The target was a DUF3572 domain-containing protein from Devosiaceae.

Target sequence: MRDRVDTQELLAVGDACLSWLAADVNELERFMALAGYSPQRLRESVGTRALAEGLVDYFGRHEALLLAMCANAGLDVNRVMRLWHGLNPQS

Starting nanobody (VHH), numbered sequentially along the chain: EVQLLESGGGLVQPGGSLRLSCAASGFLFFAHVMSWVRQAPGKGPEWVSGISPSGGKTYYARSVKGRFTISRDNSKNTLYLQMNSLRAEDTAVYYCARTLTRNVPSGLLFIVDYRGQGTLVTVSS

Modelled complex:
């Protein structure tokens, strides 16, 4: 299932998500709590596919955050949604 | 407390090389976009280069592209700038900066929210 997702694009979007969260400590803490990351584990996970998948999933489930992040980063929201659907195909 | 401490500046001949380092503490370095900004004598600040949290995306001002390389080591909370083919116009105080990005009509803008005290680079024959 996840083999349909371009790893390079996923990693780049994950970085954009992370840097957006870095500016909003409350949102960063919510992500970390939901995904089970300590600060140390998060640091060790930067640049991994697993973290990028978690970040894209988090933003995909929070449409207002996704739109704000995409506008700020200059990302095409439709491309990010395609990544999210690739990670979360309908069963 | 956010702290950014630059080192590695000095006097170098045109065509030479220097490597700048920046030790970061007091914040989640690995989660931030980081930049180098420089200020030449009598001039305003000029953004030089930026790097994404993972290091997977790097950005350069036109004046330094191909000559400078930004990198980071998240395990050591350290930002680097490798400067090659140095020119007299590269003479400036170089600042390590924590930056926010903003997409504006003219492109991606890097906004400094913290910077260090800087390290002086002098390129002179």
């Amino acid at each position: 299932m996840r083999d349909r997702v371009d790893t390079q694009e996923l990693l780049a979007v994950g970085d954009a998500c992370l840097s957006w969260l870095a500016a909003d400590v409350n949102e960063l803490e919510r992500f970390m709590a939901l995904a089970g990351y300590s600060p140390q584990r998060l640091r060790e996970s930067v640049g991994t596919r697993a973290l990028a998948e978690g970040l894209v999933d988090y933003f995909g489930r929070h449409e207002a955050l996704l739109l704000a992040m995409c506008a700020n980063a200059g990302l095409d929201v439709n491309r990010v949604m395609r990544l999210w659907h690739g990670l979360n195909p309908q069963s | 407390e956010v702290q950014l401490l630059e080192s590695g500046g000095g006097l170098v001949q045109p065509g030479g090389s220097l490597r700048l380092s920046c030790a970061a503490s007091g914040f989640l370095f690995f989660a931030h976009v980081m930049s180098w900004v420089r200020q030449a004598p009598g001039k305003g600040p000029e953004w030089v280069s930026g790097i994404s949290p993972s290091g997977g995306k790097t950005y350069y001002a036109r004046s330094v592209k191909g000559r400078f390389t930004i990198s980071r080591d998240n395990s050591k909370n350290t930002l680097y700038l490798q400067m090659n083919s140095l020119r007299a116009e590269d003479t400036a105080v170089y600042y390590c900066a924590r930056t926010l990005t903003r997409n504006v009509p003219s492109g991606l803008l890097f906004i400094v929210d913290y910077r260090g005290q800087g390290t002086l680079v002098t390129v002179s024959s």

All structures and outcomes described here were computed predictions, and none was tested by experiment.

## Design 1: Gly56 to Leu

Predicted binding by the Gly56 to Leu variant surpassed that of the starting nanobody. Glycine at this CDR2 position had only grazed target Asp15, whereas leucine rested against Leu11 in a target helix. The gain probably came from pairing two aliphatic side chains and shielding them from water. This variant became the template, the best design so far and the one on which further mutations were made.

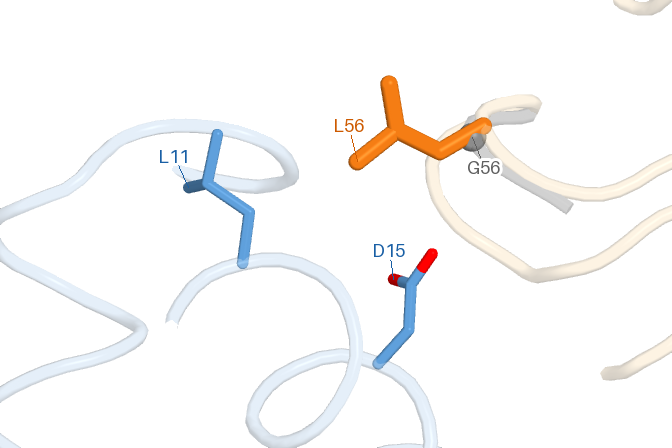
Gly56 to Leu beside target Leu11 and Asp15, with the old residue in gray, the new side chain in orange and target residues in blue. Each close-up shows one of several predicted models, with close polar atoms joined by dashes; the text follows the consensus of the predictions, so the two can differ.

## Design 2: Ala31 to Thr

In the Ala31 to Thr variant, predicted recognition of the target was far poorer than in the template. The methyl group of this CDR1 alanine lay against target Leu18, and threonine kept that contact while also reaching Ala22. The contacts alone did not explain the loss, although a branched side chain bearing a hydroxyl may have suited this nonpolar spot poorly. Alanine was retained.

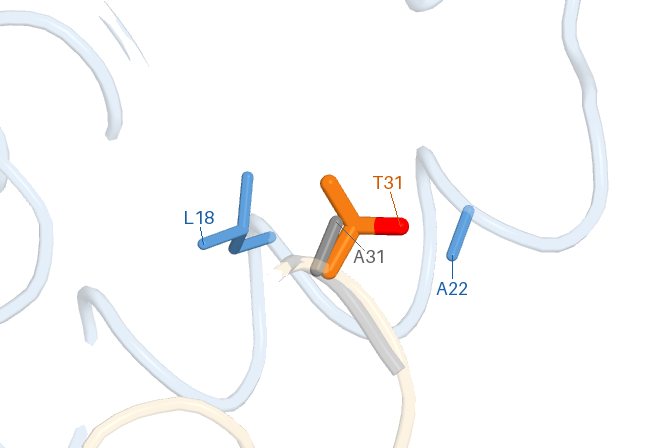
Ala31 to Thr, shown with target Leu18 and Ala22.

## Design 3: His32 to Met

Computed affinity after mutation of His32 to Met stood far below that of the template. Histidine, in CDR1, had leaned on target Ala22, but the methionine variant could not be placed reliably on the target, so its contacts were unknown. A flexible chain may have been a poor substitute for the flat, polar imidazole ring. The template was unchanged.

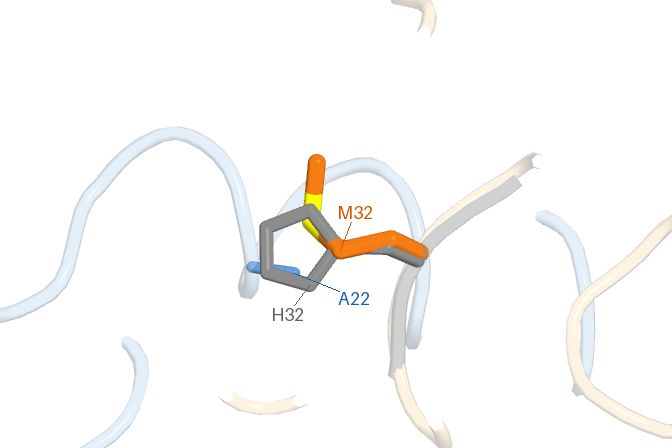
His32 to Met, shown with target Ala22.

## Design 4: Val33 to Ile

When introduced into the template, Val33 to Ile was predicted to improve binding. Valine at this CDR1 position scarcely reached target Ser19, while isoleucine settled against it. Isoleucine keeps the branching of valine and adds one carbon, which plausibly closed a small gap at the helix surface. The mutation was carried forward alongside Leu56.

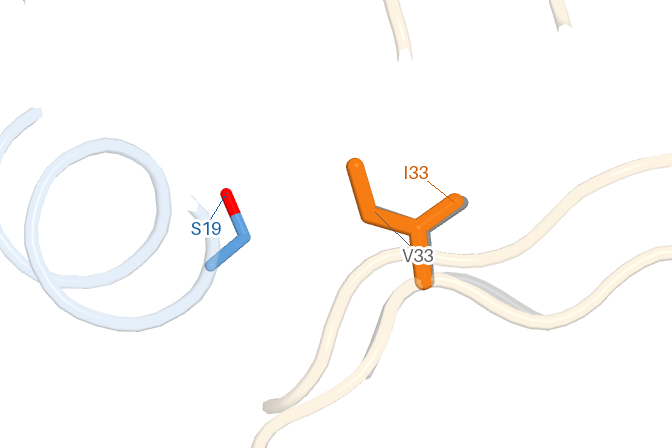
Val33 to Ile, shown with target Ser19.

## Design 5: Ser54 to Leu

In comparison to the template, the binder carrying Ser54 to Leu showed a large loss of predicted affinity. Ser54, in CDR2, had been hydrogen bonded to target Asp15 through both backbone and side chain. No dependable model of the complex emerged with leucine. A hydroxyl is a natural partner for a carboxylate, and replacing it with a bulky hydrocarbon probably left Asp15 less well satisfied. Serine was kept.

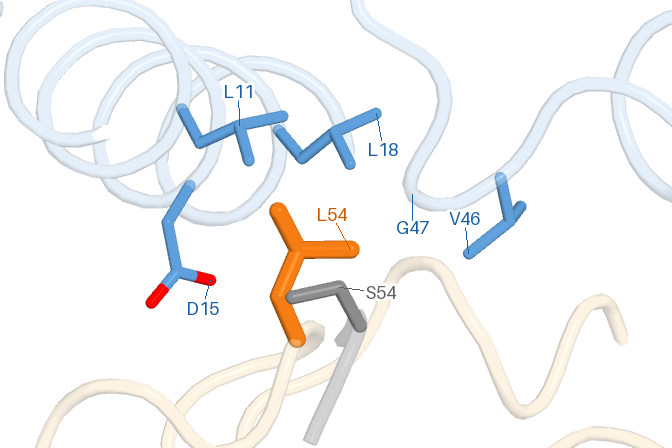
Ser54 to Leu among target Leu11, Asp15, Leu18, Val46 and Gly47.

## Design 6: Leu56 to His

For Leu56 to His, the prediction was weaker binding than with the template. Histidine lay against target Leu11 just as leucine had, so the difference did not come from a missing contact. More likely, the polar ring was a less suitable neighbour for an aliphatic side chain, in keeping with the hydrophobic pairing inferred for Design 1. Leu56 stayed in the template.

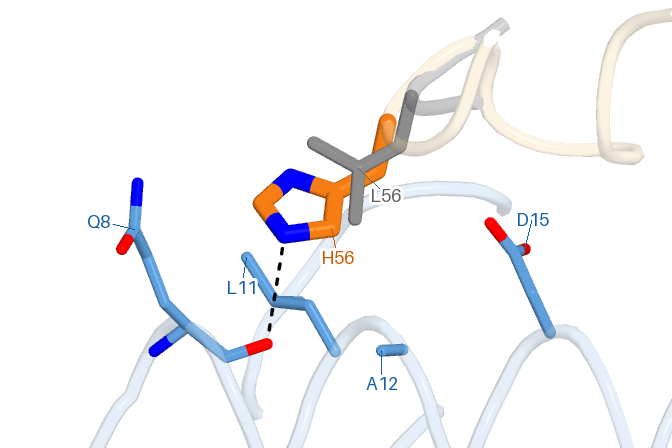
Leu56 to His near target Gln8, Leu11, Ala12 and Asp15.

## Design 7: His32 to Val

Modelled binding by the His32 to Val variant trailed that of the template by a wide margin. Histidine had contacted target Ala22, whereas the valine variant had no well-defined position on the target and was set aside. Since neither flexible methionine nor compact valine could stand in for histidine, hydrophobicity alone appeared insufficient here. The shape of the ring, its polarity or both may have mattered.

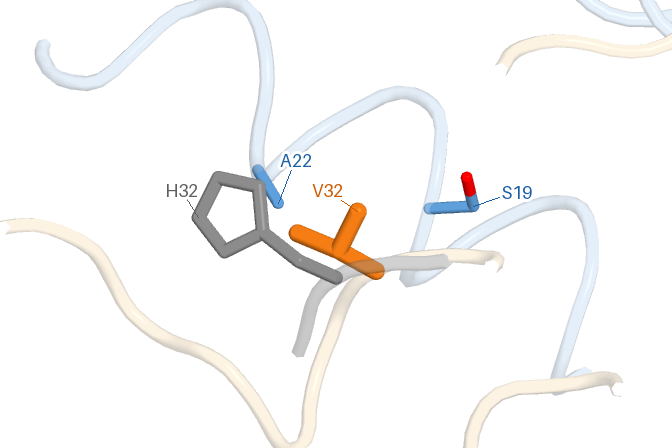
His32 to Val, shown with target Ser19 and Ala22.

## Design 8: Phe30 to His

In the Phe30 to His variant, recognition of the target was predicted to be much poorer than in the template. This CDR1 phenylalanine had nestled against target Leu42 and Arg43, in a helix, and Val46, in the loop beyond. With histidine, the arrangement of the complex was uncertain. The patch probably required a larger, more hydrophobic ring than imidazole, and phenylalanine was retained.

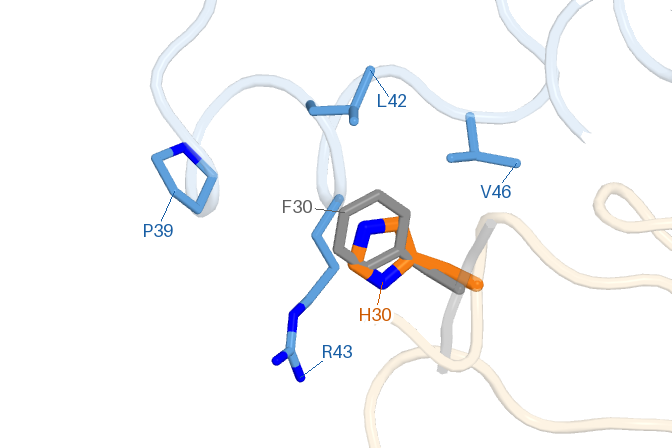
Phe30 to His among target Pro39, Leu42, Arg43 and Val46.

## Design 9: Ile33 to Trp

Predicted affinity after mutation of Ile33 to Trp fell far below that of the template. Isoleucine had sat against target Ser19, but tryptophan, for all its size, only brushed Asp15 and Ser19. Binder Pro53 also lost contact with Ser19, and backbone hydrogen bonds from binder Ser54 to target Asp15 and from binder Thr101 to target Asn72 disappeared.

In exchange, binder Ser54 met target Val46 and binder Asn103 formed hydrogen bonds with the backbone of target Ala73. Changes spread across CDR2 and CDR3 suggested that the indole was too large for the space and had shifted the binder. Isoleucine was kept.

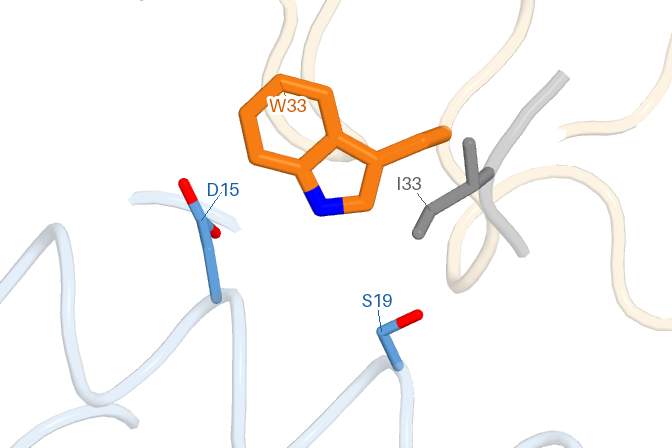
Ile33 to Trp, shown with target Asp15 and Ser19.

## Design 10: Asn103 to Ala

Introducing Asn103 to Ala into the template improved computed binding. This CDR3 asparagine had touched target Gly74 and shared a main-chain hydrogen bond with target Asn72. Alanine gave up the Gly74 contact but kept the bond, which required no particular side chain. Nearby, binder Arg102 gained its own main-chain bond with Asn72, binder Thr101 exchanged its earlier backbone bond to Asn72 for one directed at that residue's main chain, and binder Leu108 came to rest on target Ala73.

The benefit therefore seemed indirect, with the smaller residue allowing CDR3 to fit more closely against the end of a target helix. Ala103 joined Ile33 and Leu56 in the template.

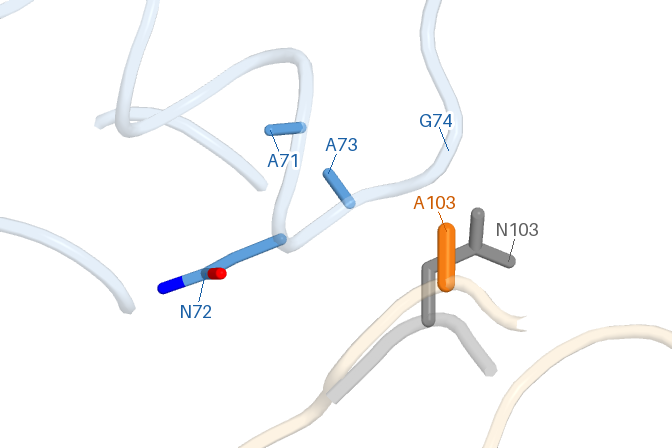
Asn103 to Ala beside target Ala71, Asn72, Ala73 and Gly74.

## Design 11: Phe30 to Asn

Compared with the template, the binder carrying Phe30 to Asn showed a steep drop in expected affinity. Phenylalanine had covered target Leu42, Arg43 and Val46, and the asparagine variant yielded no trustworthy bound structure. A short, polar amide presumably could not replace that broad nonpolar surface, consistent with the result for histidine. The mutation was not carried forward.

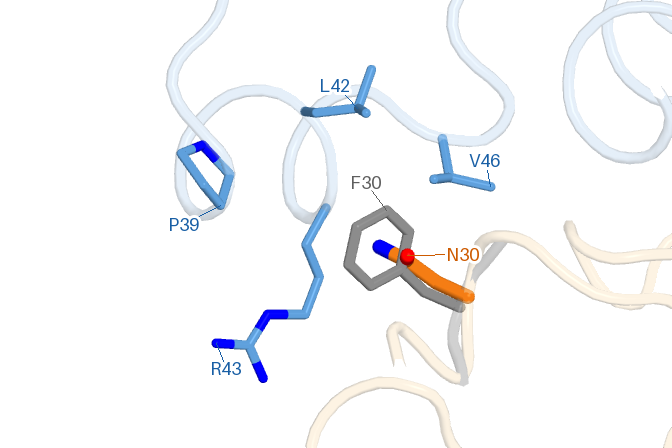
Phe30 to Asn, overlaid on the earlier design's pose, with target Pro39, Leu42, Arg43 and Val46.

## Design 12: Leu28 to Phe

For binder Leu28 to Phe, the prediction was essentially no difference in binding from the template. The CDR1 leucine had made only glancing contact with the target's own Leu28, whereas phenylalanine lay against both that residue and target Pro39. In CDR3, however, Arg102 lost its main-chain bond with target Asn72, and Leu108 no longer rested on target Ala73. Gains in one loop may have been offset by losses in the other. The template kept leucine.

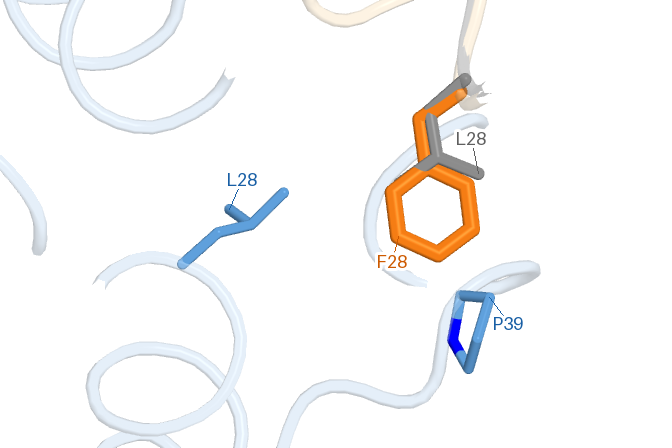
Binder Leu28 to Phe, shown with target Leu28 and Pro39.

## Design 13: Phe30 to Gln

Predicted binding by the Phe30 to Gln variant lagged far behind that of the template. Glutamine still touched target Leu42, Arg43 and Val46 and added a hydrogen bond to the backbone of target Pro39, which binder Leu28 now also contacted. Meanwhile, binder Thr101 and Arg102 lost their hydrogen bonds to target Asn72, and binder Leu108 parted from target Ala73.

Reaching the same residues with a polar side chain apparently did not reproduce the burial of a phenyl ring, and the loosening of CDR3 may have added to the cost. Phe30 was again retained.

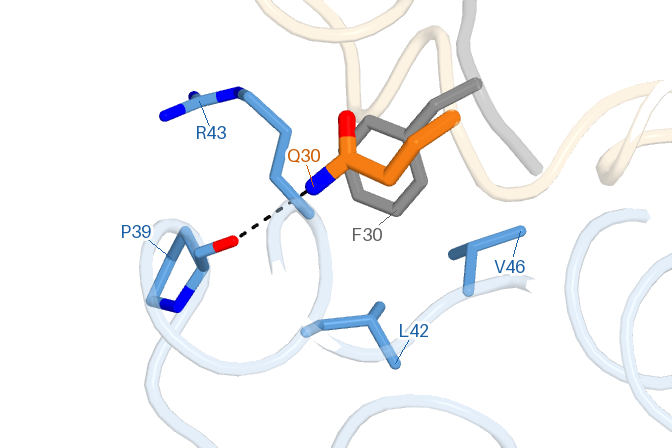
Phe30 to Gln among target Pro39, Leu42, Arg43 and Val46.

## Design 14: Ser54 to Asp

In the Ser54 to Asp variant, modelled recognition of the target was far poorer than in the template. Serine had hydrogen bonded to target Asp15, but no binding mode could be assigned with confidence to the aspartate variant. Repulsion between the carboxylates was a plausible contributor. Because uncharged leucine had also fared badly, the simplest shared explanation was the loss of a small hydrogen bond donor. Serine remained in place.

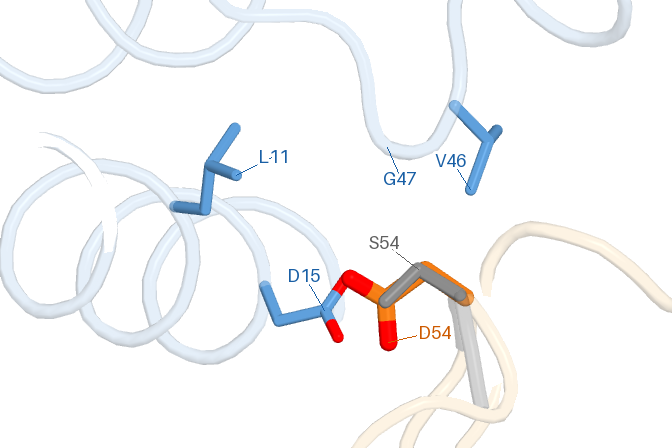
Ser54 to Asp, overlaid on the earlier design's pose, with target Leu11, Asp15, Val46 and Gly47.

## Design 15: Gly55 to Leu

Expected affinity after mutation of Gly55 to Leu lay far below that of the template. Both residues merely skimmed target Asp15, so the added side chain brought no new packing. Elsewhere in the binder, Ser52 ceased to pack against target Asp15, Pro53 lost contact with target Ser19, and Arg102 lost its main-chain bond with target Asn72. Glycine permits backbone conformations that other residues disfavor, and it may have let CDR2 turn so that its neighbours met the helix. It was kept.

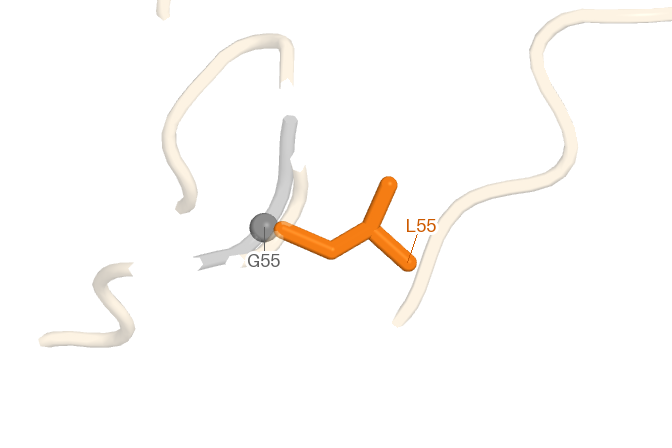
Gly55 to Leu, with no target residue near enough to be drawn.

## Design 16: Pro53 to His

When introduced into the template, Pro53 to His was predicted to impair binding severely. This CDR2 proline had lain against target Asp15 and Ser19. Histidine contacted target Asp15 and Leu18 and formed hydrogen bonds to Ser19 and the Asp15 backbone. In addition, binder Ser54 reached target Val46, while binder Arg102 and Ala103 gained hydrogen bonds to the backbones of target Asn72 and Ala73, respectively.

Against these gains, binder Ser52 lost both its hydrogen bond and its packing with Asp15, and binder Ile33 lost contact with Ser19. The compact, rigid proline probably supported an arrangement that the new contacts could not make up for, and the mutation was not adopted.

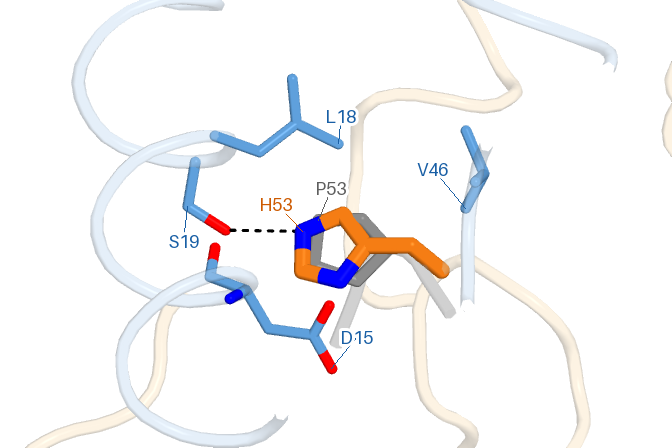
Pro53 to His among target Asp15, Leu18, Ser19 and Val46.

## The best design and the preferences of the target

The best design combined Gly56 to Leu, Val33 to Ile and Asn103 to Ala. It was predicted to bind far better than the starting nanobody, and its interface was modelled with confidence.

Final sequence: EVQLLESGGGLVQPGGSLRLSCAASGFLFFAHIMSWVRQAPGKGPEWVSGISPSGLKTYYARSVKGRFTISRDNSKNTLYLQMNSLRAEDTAVYYCARTLTRAVPSGLLFIVDYRGQGTLVTVSS

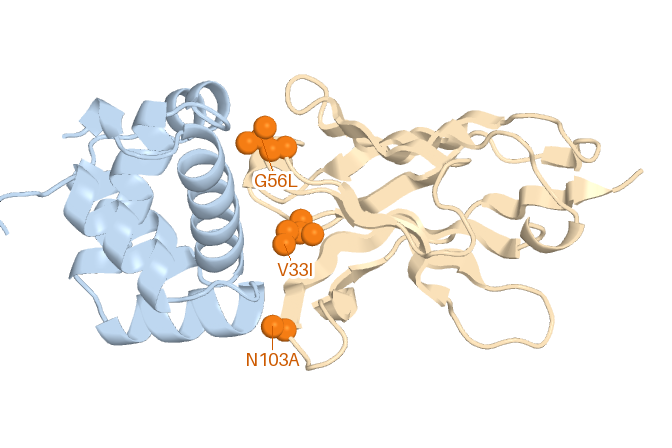
The whole final complex, with the target in pale blue, the binder in pale orange and the side chains that differ from the start (Ile33, Leu56 and Ala103) as orange spheres.

The predictions favored a binder that engaged three regions of the target. The patch formed by target Leu42, Arg43 and Val46 called for a large hydrophobic side chain at binder position 30, where phenylalanine far outperformed every polar replacement tried. Along the helix from target Leu11 to Ala22, the preferred CDR1 residues were a small alanine at 31, the histidine ring at 32 and a medium-sized isoleucine at 33. CDR2 met the same helix with Ser52 and Ser54 as small hydrogen bond donors to target Asp15, with Pro53 and Gly55 probably shaping the loop, and with aliphatic Leu56 against target Leu11. At target Asn72 and Ala73, a small residue at binder position 103 was favored, accompanied by hydrogen bonds from residues 101 to 103 to the target backbone and by packing from Leu108.

The predictions argued against polar residues at positions 30, 31 and 56, nonpolar replacements for His32, a hydrophobic or acidic residue at 54, and bulky substitutions such as tryptophan at 33, histidine at 53 or leucine at 55. Added contacts were favored only where they suited the local chemistry and left the rest of the interface largely in place.